# Antibody variants against a Chloroflexota thioredoxin family protein

A histidine stands on the helix just beyond the paired cysteines of this thioredoxin family protein from Chloroflexota. It lay in the middle of the site covered by the antibody Fv examined here.

Target sequence: MLSIKILGPGCANCHRVEQIAVDALAMLDAEATIQHVTDHDEIGKYSILYTPGLVINEQVVCAGRIPSIDEVASWAEEALGQDQEEEKPK

Starting antibody: VH: QVQLVQSGAEVKKPGASVKVSCKASGYRIRNYAMHWVRQAPGQGLEWMGYIFTAVGDKKYNEKFRGKATMTSDTSASTAYMELSSLRSDDTAVYYCARPGPDIVDLYYWGQGTTVTVSS VL: DIVMTQSPSTLSASVGDRVTITCKASQDIDEYLAWYQQKPGKAPKLLISDASNLQSGVPSRFSGSGSGTEFTLTISSLQPDDFATYFCQQSEDDPWTFGQGTKLEIK

The two are predicted to dock like this:
Amino acid sequence: MLSIKILGPGCANCHRVEQIAVDALAMLDAEATIQHVTDHDEIGKYSILYTPGLVINEQVVCAGRIPSIDEVASWAEEALGQDQEEEKPK
Amino acid sequence: QVQLVQSGAEVKKPGASVKVSCKASGYRIRNYAMHWVRQAPGQGLEWMGYIFTAVGDKKYNEKFRGKATMTSDTSASTAYMELSSLRSDDTAVYYCARPGPDIVDLYYWGQGTTVTVSS
Amino acid sequence: DIVMTQSPSTLSASVGDRVTITCKASQDIDEYLAWYQQKPGKAPKLLISDASNLQSGVPSRFSGSGSGTEFTLTISSLQPDDFATYFCQQSEDDPWTFGQGTKLEIK
Repeated sequence: MLSIKILGPGCANCHRVEQIAVDALAMLDAEATIQHVTDHDEIGKYSILYTPGLVINEQVVCAGRIPSIDEVASWAEEALGQDQEEEKPK
Repeated sequence: QVQLVQSGAEVKKPGASVKVSCKASGYRIRNYAMHWVRQAPGQGLEWMGYIFTAVGDKKYNEKFRGKATMTSDTSASTAYMELSSLRSDDTAVYYCARPGPDIVDLYYWGQGTTVTVSS
Repeated sequence: DIVMTQSPSTLSASVGDRVTITCKASQDIDEYLAWYQQKPGKAPKLLISDASNLQSGVPSRFSGSGSGTEFTLTISSLQPDDFATYFCQQSEDDPWTFGQGTKLEIK
């Protein structure tokens, strides 16, 4: 299960990234928690120069631009693969 | 074919409350923000706020904080807006609306619910 | 709050006329402006997003332009179906705000 955070003060571009993330998860039929982080101090914990920021499983994957749905789907799919490797069935 | 169908007209007395529903079909309501917009008789449009269930987010226009409460029931595919402590100047048509694909602007609209507050 | 001011408030015109409606923002909103059409008793209809992007199903006689603080909606050759009220709306910053509307009436 993915953890997705969208970092930004709620500007138009932040809303667009929120929607793209939701669309990418729907495309993958993947479960995730999605959280919009608007608090300045909480955003500051991530090393980004510009909002919007996109964070998947605590890793910043994009900042300062609006990613494509295909980019977000690829990043999310990669993160899902890493989660499954951590649950090694041996 | 996205469709938003709202509950019927309401006539209320001052001090009462009303809960307007917006039933969505053609998509999963948690996956898009649901906005609420009002229009008083002969007046312009006022944005009231939105609820975006997948992100766990609500925003209210400060003008309506304390007046309006937005909720959703994803199992019923229905968004709700409750207005409390109704006054005559709450008389308006209330719309639910959803962004279009790939845009933030409101492409899909419910038919509107007329709320009339009179003694 | 960003104040959106439309002009004129009412516009009388004839079929075939070219009409222009202006929307001014109280601060820079880049291109994050939408135009809506509303007929009596009906919900608003989105015509244009991002100042100039014509929406699916909207006739090509509608066009939008502008950026920053000044925006226009143009109808190149007015048709009977176009008599309605038009609203602009900014989506740059919360709360979203609408202009007060422009009623386009038959002359």

Every structure and every effect on binding described here was computed with a model, and none was measured. Residues are numbered sequentially along each chain, without an antibody numbering scheme. Antibody residues are marked heavy or light, and unmarked residues belong to the target.

In the starting model, heavy Y50 and heavy V104 lay against that histidine, H15, and heavy V104 also reached R16. Further along the helix, heavy N31 and heavy Y32 met Q19, while heavy N31, heavy F52 and heavy A54 gathered around V22. Heavy V55 rested on the adjacent strand at I34, Q35 and H36.

Near the start of the helix, light Y32 covered A12 and hydrogen-bonded to N13, light E92 made a backbone hydrogen bond with A12, and light D50 formed a salt bridge with R16. Like charges sat close together where heavy D57 approached E18 and heavy D102 approached D23. Each step mutated the running best and was compared with it.

## Step 1: heavy A54→D / light S91→R / light D94→R

The combination heavy A54→D / light S91→R / light D94→R was predicted to impair binding severely. Heavy A54 had rested on V22, while light S91 only grazed A12, and light D94 grazed G10 and H15. The variant could not be placed reliably on the target, so its contacts are unknown. A carboxylate beside a valine is plausibly costly, but either arginine could also have been responsible. The starting design remained the running best.

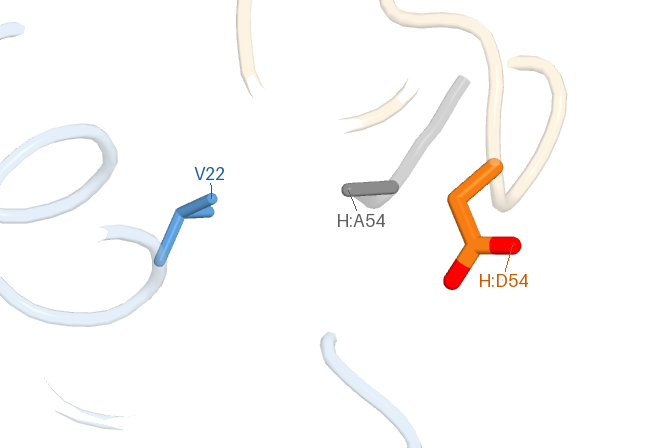
Heavy A54→D near V22, with the variant overlaid on the earlier pose, the old side chain in gray, the new one in orange and the target in blue. The close-ups each come from a single predicted structure, whose polar contacts are dashed; the text goes by what most predictions agree on, which may be fewer bonds.

## Step 2: heavy V104→I

Heavy V104→I outperformed the starting design in silico. The valine, in CDR-H3, had lain against H15 and R16, and isoleucine kept those contacts while extending to A12. Isoleucine retains the β-branch and adds one carbon, so it probably filled a little spare room against the helix without disturbing the loop. This variant became the running best.

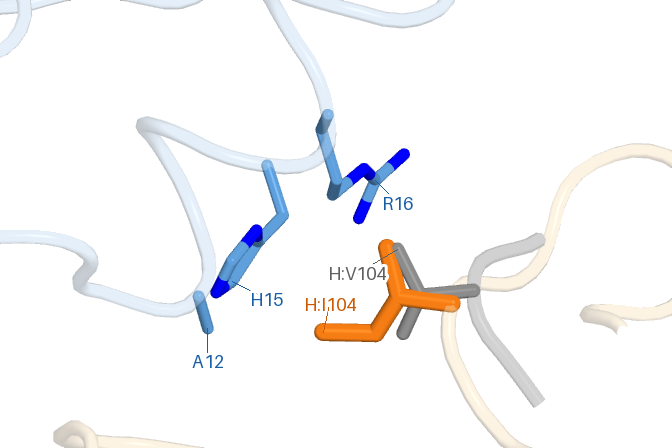
Heavy V104→I with A12, H15 and R16.

## Step 3: heavy Y50→P

Heavy Y50→P came out far behind in the prediction. The tyrosine, at the base of CDR-H2, had leaned on H15, and the proline variant had no dependable binding pose. Proline removes both the aromatic ring and a backbone NH, so lost packing and a distorted strand are both possible causes. The tyrosine was kept.

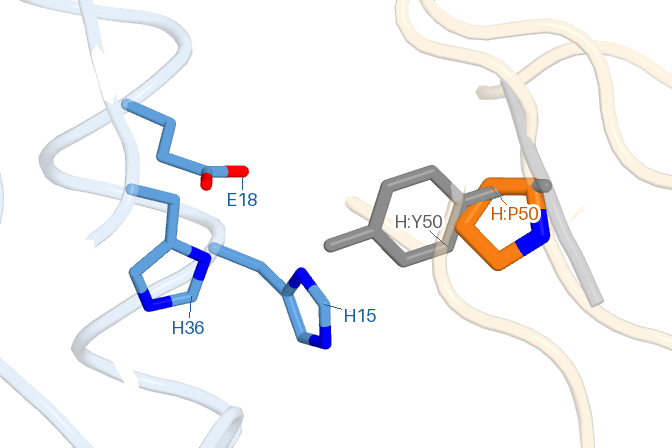
Heavy Y50→P superimposed on the earlier pose, with H15, E18 and H36.

## Step 4: heavy Y50→A

Heavy Y50→A was predicted to be strongly deleterious and was dropped. Again the model gave no trustworthy arrangement of the complex. Alanine is much easier on a backbone than proline, which suggests that losing the large side chain against H15 was damaging enough by itself.

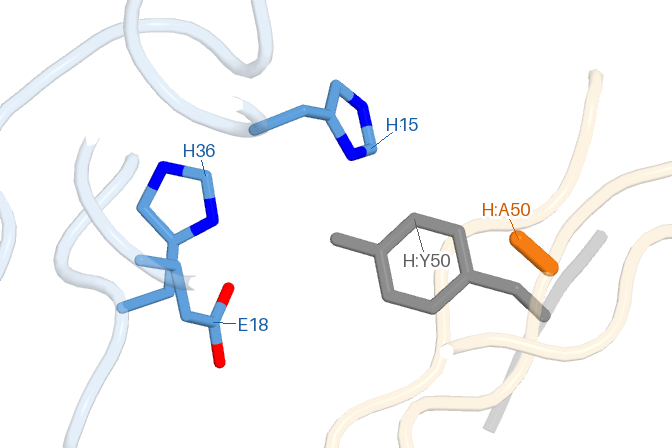
Heavy Y50→A with H15, E18 and H36.

## Step 5: heavy G100→A

Heavy G100→A underperformed the running best in silico. Neither residue at this CDR-H3 position made a persistent contact with the target, so the contacts do not explain the result. The loop may need a backbone conformation or a tight internal fit that suits glycine, which stayed.

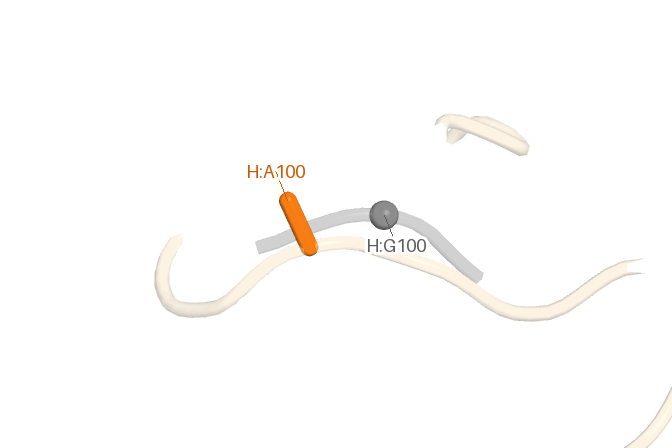
Heavy G100→A, with no target residue near enough to draw.

## Step 6: heavy Y50→F

Heavy Y50→F was predicted to impair binding. Phenylalanine still lay against H15. Elsewhere, heavy F52 gained contact with Q19 and light D94 formed a backbone hydrogen bond with G10, yet these did not make up the difference. The tyrosine hydroxyl therefore seems to contribute, perhaps by suiting the polar surroundings, although no lost hydrogen bond to the target accounts for it. The mutation was not carried forward.

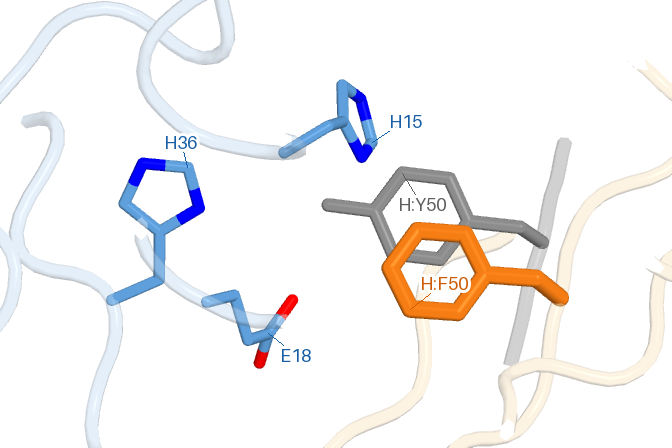
Heavy Y50→F beside H15, E18 and H36.

## Step 7: heavy Y50→M

With heavy Y50→M, the design came out behind in the prediction. Methionine only brushed H15 and E18, though light Y32 picked up contact with R16. A flexible chain is probably a poor substitute for a flat ring against histidine. Across these replacements, the bulky phenylalanine and methionine cost less than alanine or proline, but none matched tyrosine, which was retained.

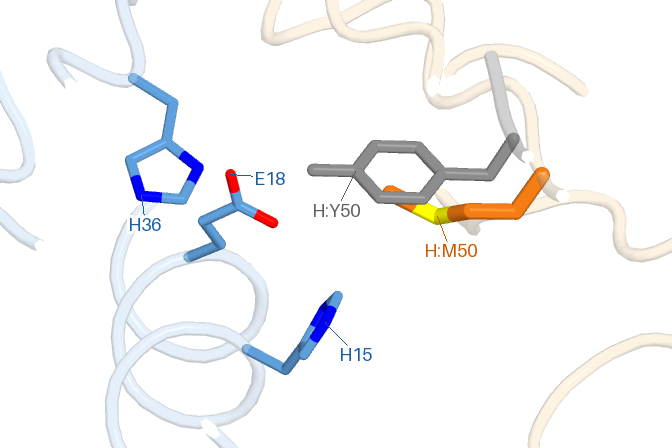
Heavy Y50→M near H15, E18 and H36.

## Step 8: heavy V55→H

Heavy V55→H underperformed by a wide margin in silico. In the running best, this CDR-H2 valine sat on I34, whereas histidine only skimmed A32 and I34. Heavy A54 also lost its contact with V22, while hydrogen bonds appeared from heavy Y50 to E18 and between the backbones of light D94 and G10. The larger, more polar ring may have kept the loop tip from settling between helix and strand. The running best was unchanged.

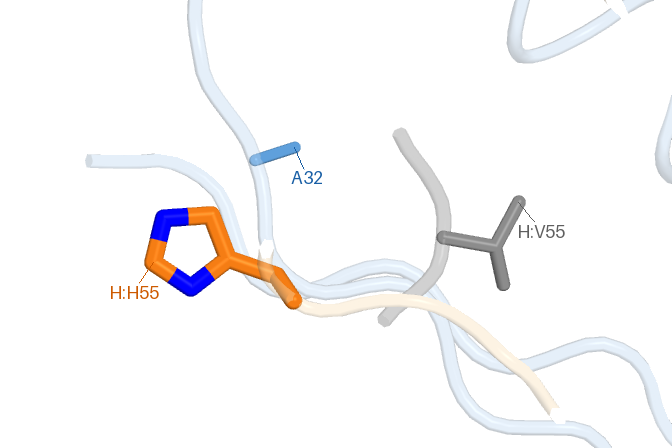
Heavy V55→H near A32, with the old antibody overlaid on the new pose.

## Step 9: heavy G56→D / light Y32→N / light E92→D

Together, heavy G56→D / light Y32→N / light E92→D were predicted to improve binding. In CDR-L1, light N32 stayed against A12 but hydrogen-bonded to R16, where the tyrosine had bonded to N13. Light D92 preserved the backbone hydrogen bond with A12, which needs no particular side-chain length. Heavy position 56 had no lasting target contact before or after.

An amide is a good partner for arginine, making the bond to R16 an attractive explanation, but this step did not separate the mutations. All three entered the running best.

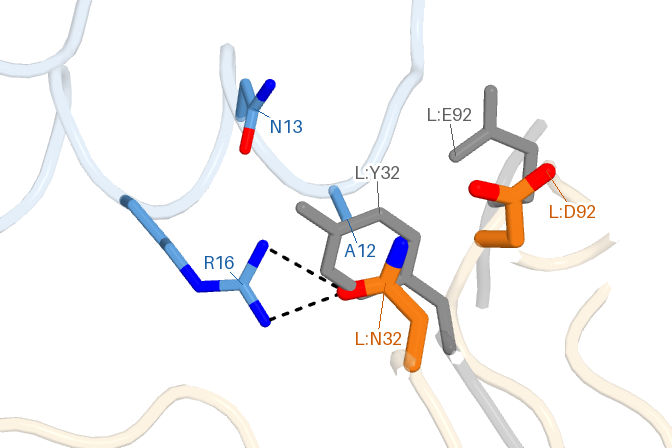
Light Y32→N / light E92→D with A12, N13 and R16.

## Step 10: heavy F52→Y / heavy I104→Y / light D50→E

The set heavy F52→Y / heavy I104→Y / light D50→E was predicted to be highly deleterious. Heavy Y52 kept the ring's contacts with E18 and V22 and added a hydrogen bond to Q19. Heavy Y104 touched A12 and R16 but lost H15, while heavy I103 now met H15, R16 and Q19. Light E50 gave up the salt bridge and scarcely reached R16, and light N32 lost its hold on both A12 and R16.

The bulky heavy Y104 may have rearranged CDR-H3, or the longer acid may have fitted R16 poorly, but the effects cannot be assigned individually. None of these mutations was kept.

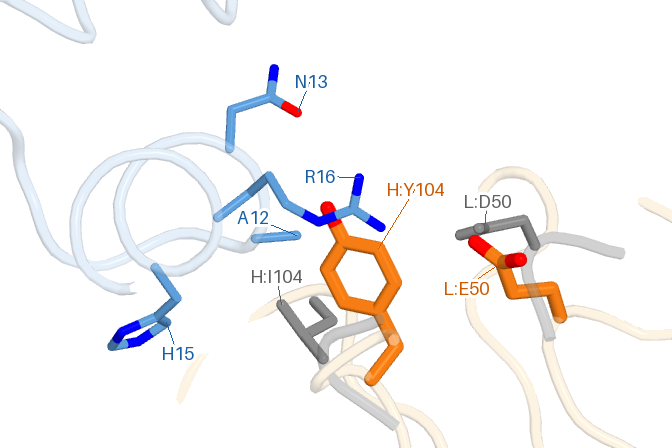
Heavy I104→Y / light D50→E with A12, N13, H15 and R16.

## Step 11: heavy D57→K / light D93→Q / light D94→Y

Heavy D57→K / light D93→Q / light D94→Y fell far behind the running best in the prediction. Beforehand, heavy D57 sat near the like-charged E18, and light D93 just grazed G10. Light D94 was by now well engaged, lying against G10, sharing a backbone hydrogen bond with it and hydrogen-bonding to H15.

The variant yielded no reliable pose and was discarded. Lysine near E18 looks favorable on charge alone, so the loss of light D94 is a reasonable suspect, though an unproven one.

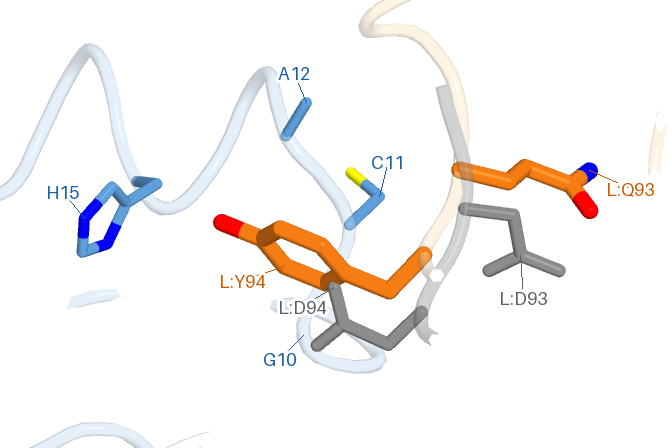
Light D94→Y / light D93→Q with G10, C11, A12 and H15.

## Step 12: heavy D56→G

The reversion heavy D56→G was predicted to be neutral. Neither residue held a contact with the target. This suggests that the gain in step 9 came from one or both of the light-chain mutations. The running best kept heavy D56.

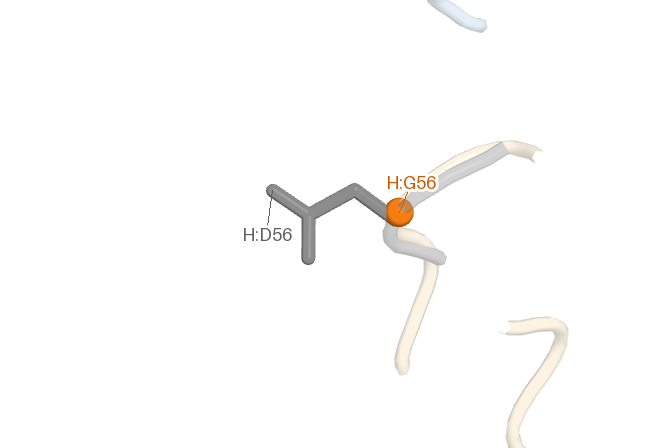
Heavy D56→G, with no target residue close enough to show.

## Step 13: heavy A33→S / heavy A54→Y / heavy V55→N

In silico, heavy A33→S / heavy A54→Y / heavy V55→N underperformed. Heavy S33 brushed E18 as well as Q19. Heavy Y54 reached beyond V22 to L25 and I34 and hydrogen-bonded to the backbone of A32. Heavy N55 bonded to the backbone of I34 but gave up the valine's packing against E18, I34, Q35 and H36.

Around them, heavy R30 formed a salt bridge with E31, heavy F52 met I34 and light W96 met H15, while heavy N31 left V22 and heavy D57 was no longer close to E18. The new polar bonds may not have repaid the cost of shedding water and losing the valine's fit, though no single mutation can be blamed. The variant was set aside.

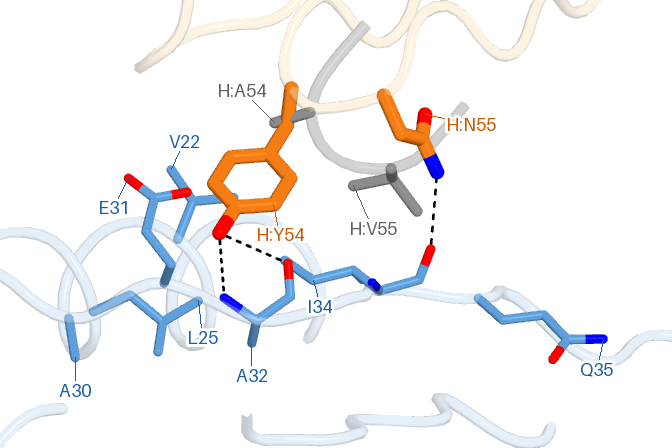
Heavy A54→Y / heavy V55→N among target residues including V22, L25, A32 and I34.

## Step 14: heavy V55→R

Heavy V55→R was predicted to impair binding greatly. The valine had nestled against E18 and the strand from I34 to H36, and the arginine variant could not be positioned with confidence. Although E18 offered an opposite charge, this result and the histidine result together suggest a spot suited to a compact, nonpolar side chain. Valine stayed.

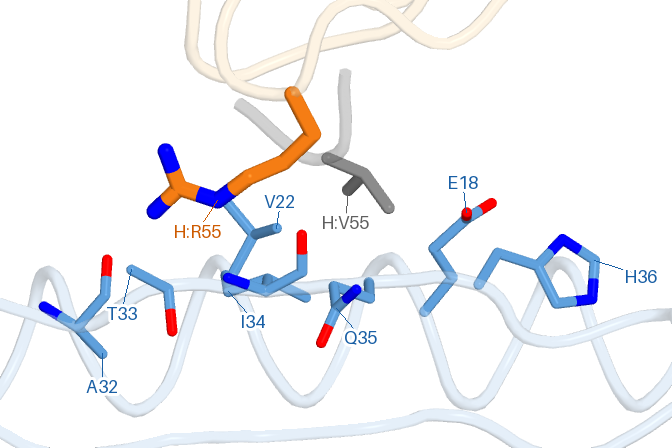
Heavy V55→R overlaid on the earlier pose, with E18, V22 and the stretch from A32 to H36.

## Step 15: light D93→M

Light D93→M came out ahead in the prediction. The aspartate in CDR-L3 had made only glancing contact with G10, whereas methionine lay against C11. Its long, nonpolar thioether side chain probably suits the cysteine's sulfur better than a hydrated carboxylate does. Removing a charge from a run of aspartates may also have helped. The mutation joined the running best.

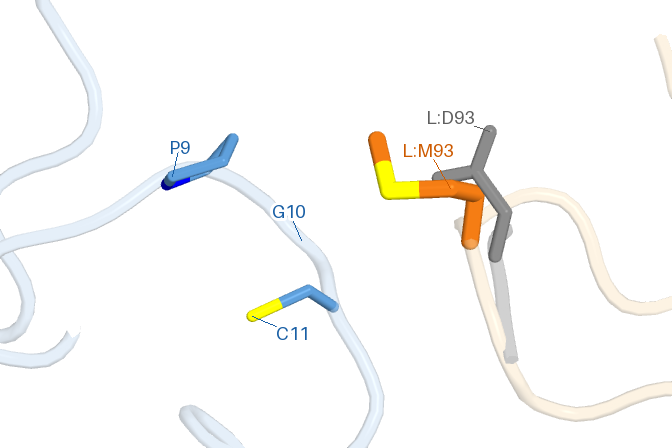
Light D93→M with P9, G10 and C11.

## Step 16: heavy I103→T

Heavy I103→T left predicted binding essentially unchanged. Neither side chain engaged the target consistently, and a new hydrogen bond from heavy K59 to H36 brought no evident advantage. This CDR-H3 position apparently tolerates a smaller, more polar residue, but the running best retained isoleucine.

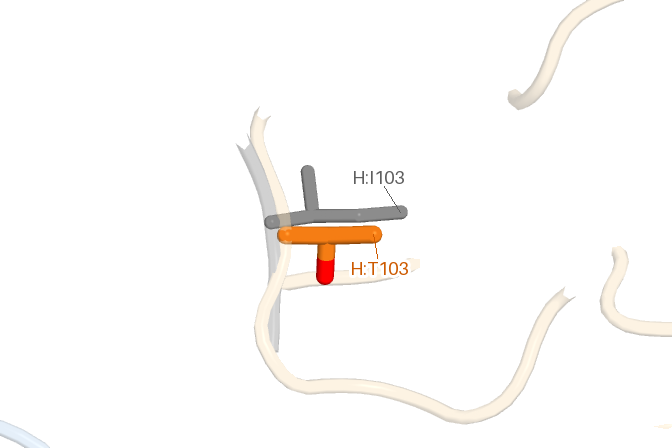
Heavy I103→T, with no target residue within drawing range.

## Step 17: light D94→K

Light D94→K underperformed drastically in silico. The aspartate had held G10 and hydrogen-bonded to H15, and with lysine the model found no convincing pose. A short carboxylate can accept a hydrogen bond from histidine, which a long, positively charged lysine cannot. Losing this aspartate may thus have contributed in steps 1 and 11 too, although those used different replacements. Light D94 was kept.

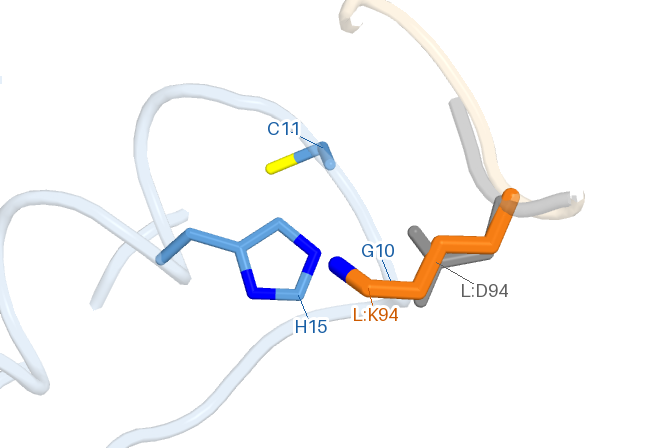
Light D94→K superimposed on the earlier pose, with G10, C11 and H15.

## Step 18: heavy D57→Q / light N32→F / light M93→I

Heavy D57→Q / light N32→F / light M93→I was predicted to be severely deleterious. Heavy Q57 removed the like-charge pairing but only skimmed E18 and H36. Light F32 still covered A12 but had no hydrogen bond to R16, and light I93 lost C11 and merely grazed G10. Packing also fell away between heavy V55 and Q35 and between light D94 and G10. These losses plausibly outweighed any relief of repulsion, though each mutation's share is unknown. The variant was not adopted.

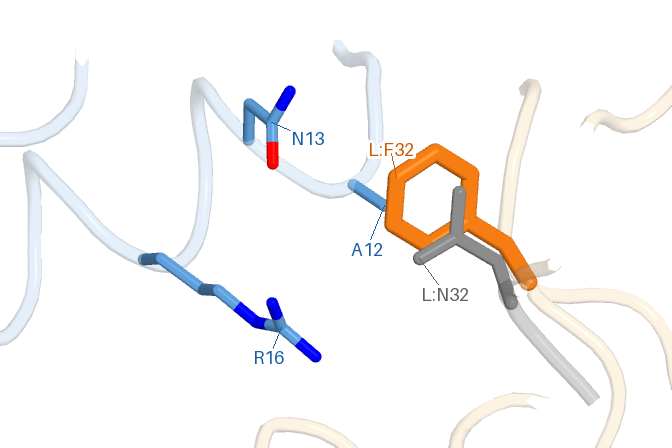
Light N32→F with A12, N13 and R16.

## The best design and what the predictions favor

The overall best was the design from step 15, carrying heavy G56→D / heavy V104→I / light Y32→N / light E92→D / light D93→M. It far outperformed the start in silico, and its interface was modelled with confidence.

Final antibody: VH: QVQLVQSGAEVKKPGASVKVSCKASGYRIRNYAMHWVRQAPGQGLEWMGYIFTAVDDKKYNEKFRGKATMTSDTSASTAYMELSSLRSDDTAVYYCARPGPDIIDLYYWGQGTTVTVSS VL: DIVMTQSPSTLSASVGDRVTITCKASQDIDENLAWYQQKPGKAPKLLISDASNLQSGVPSRFSGSGSGTEFTLTISSLQPDDFATYFCQQSDMDPWTFGQGTKLEIK

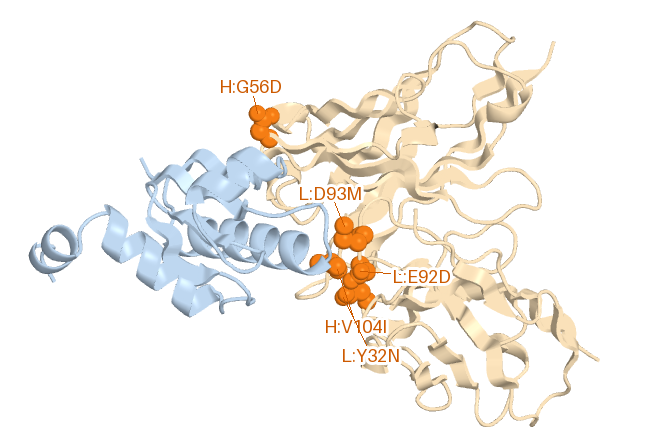
The whole final complex, with the target in pale blue, the antibody in pale orange and the side chains that differ from the start as orange spheres.

The predictions favor a binder that surrounds H15 with a tyrosine at heavy 50, an isoleucine at heavy 104 and an aspartate at light 94. Next door, R16 appears best served by short polar partners, aspartate at light 50 and asparagine at light 32, although these positions were changed only in combinations. The stretch from G10 to A12 takes backbone hydrogen bonds from light 92 and light 94, with a methionine at light 93 against C11.

On the other side of the site, the predictions favor nonpolar packing, with heavy F52 and heavy A54 on V22 and a compact valine at heavy 55 against the strand. Heavy N31 and heavy Y32 cover Q19 but were never varied. Away from the target, heavy 100 preferred glycine to alanine, while heavy 56 and heavy 103 tolerated the changes tried.

The predictions argue against replacing heavy Y50, putting large polar side chains at heavy 55, reversing the charge at light 94 or stripping R16 of its partners. They also give no reason to trade a close fit for extra hydrogen bonds, since several variants gained such bonds and still came out behind.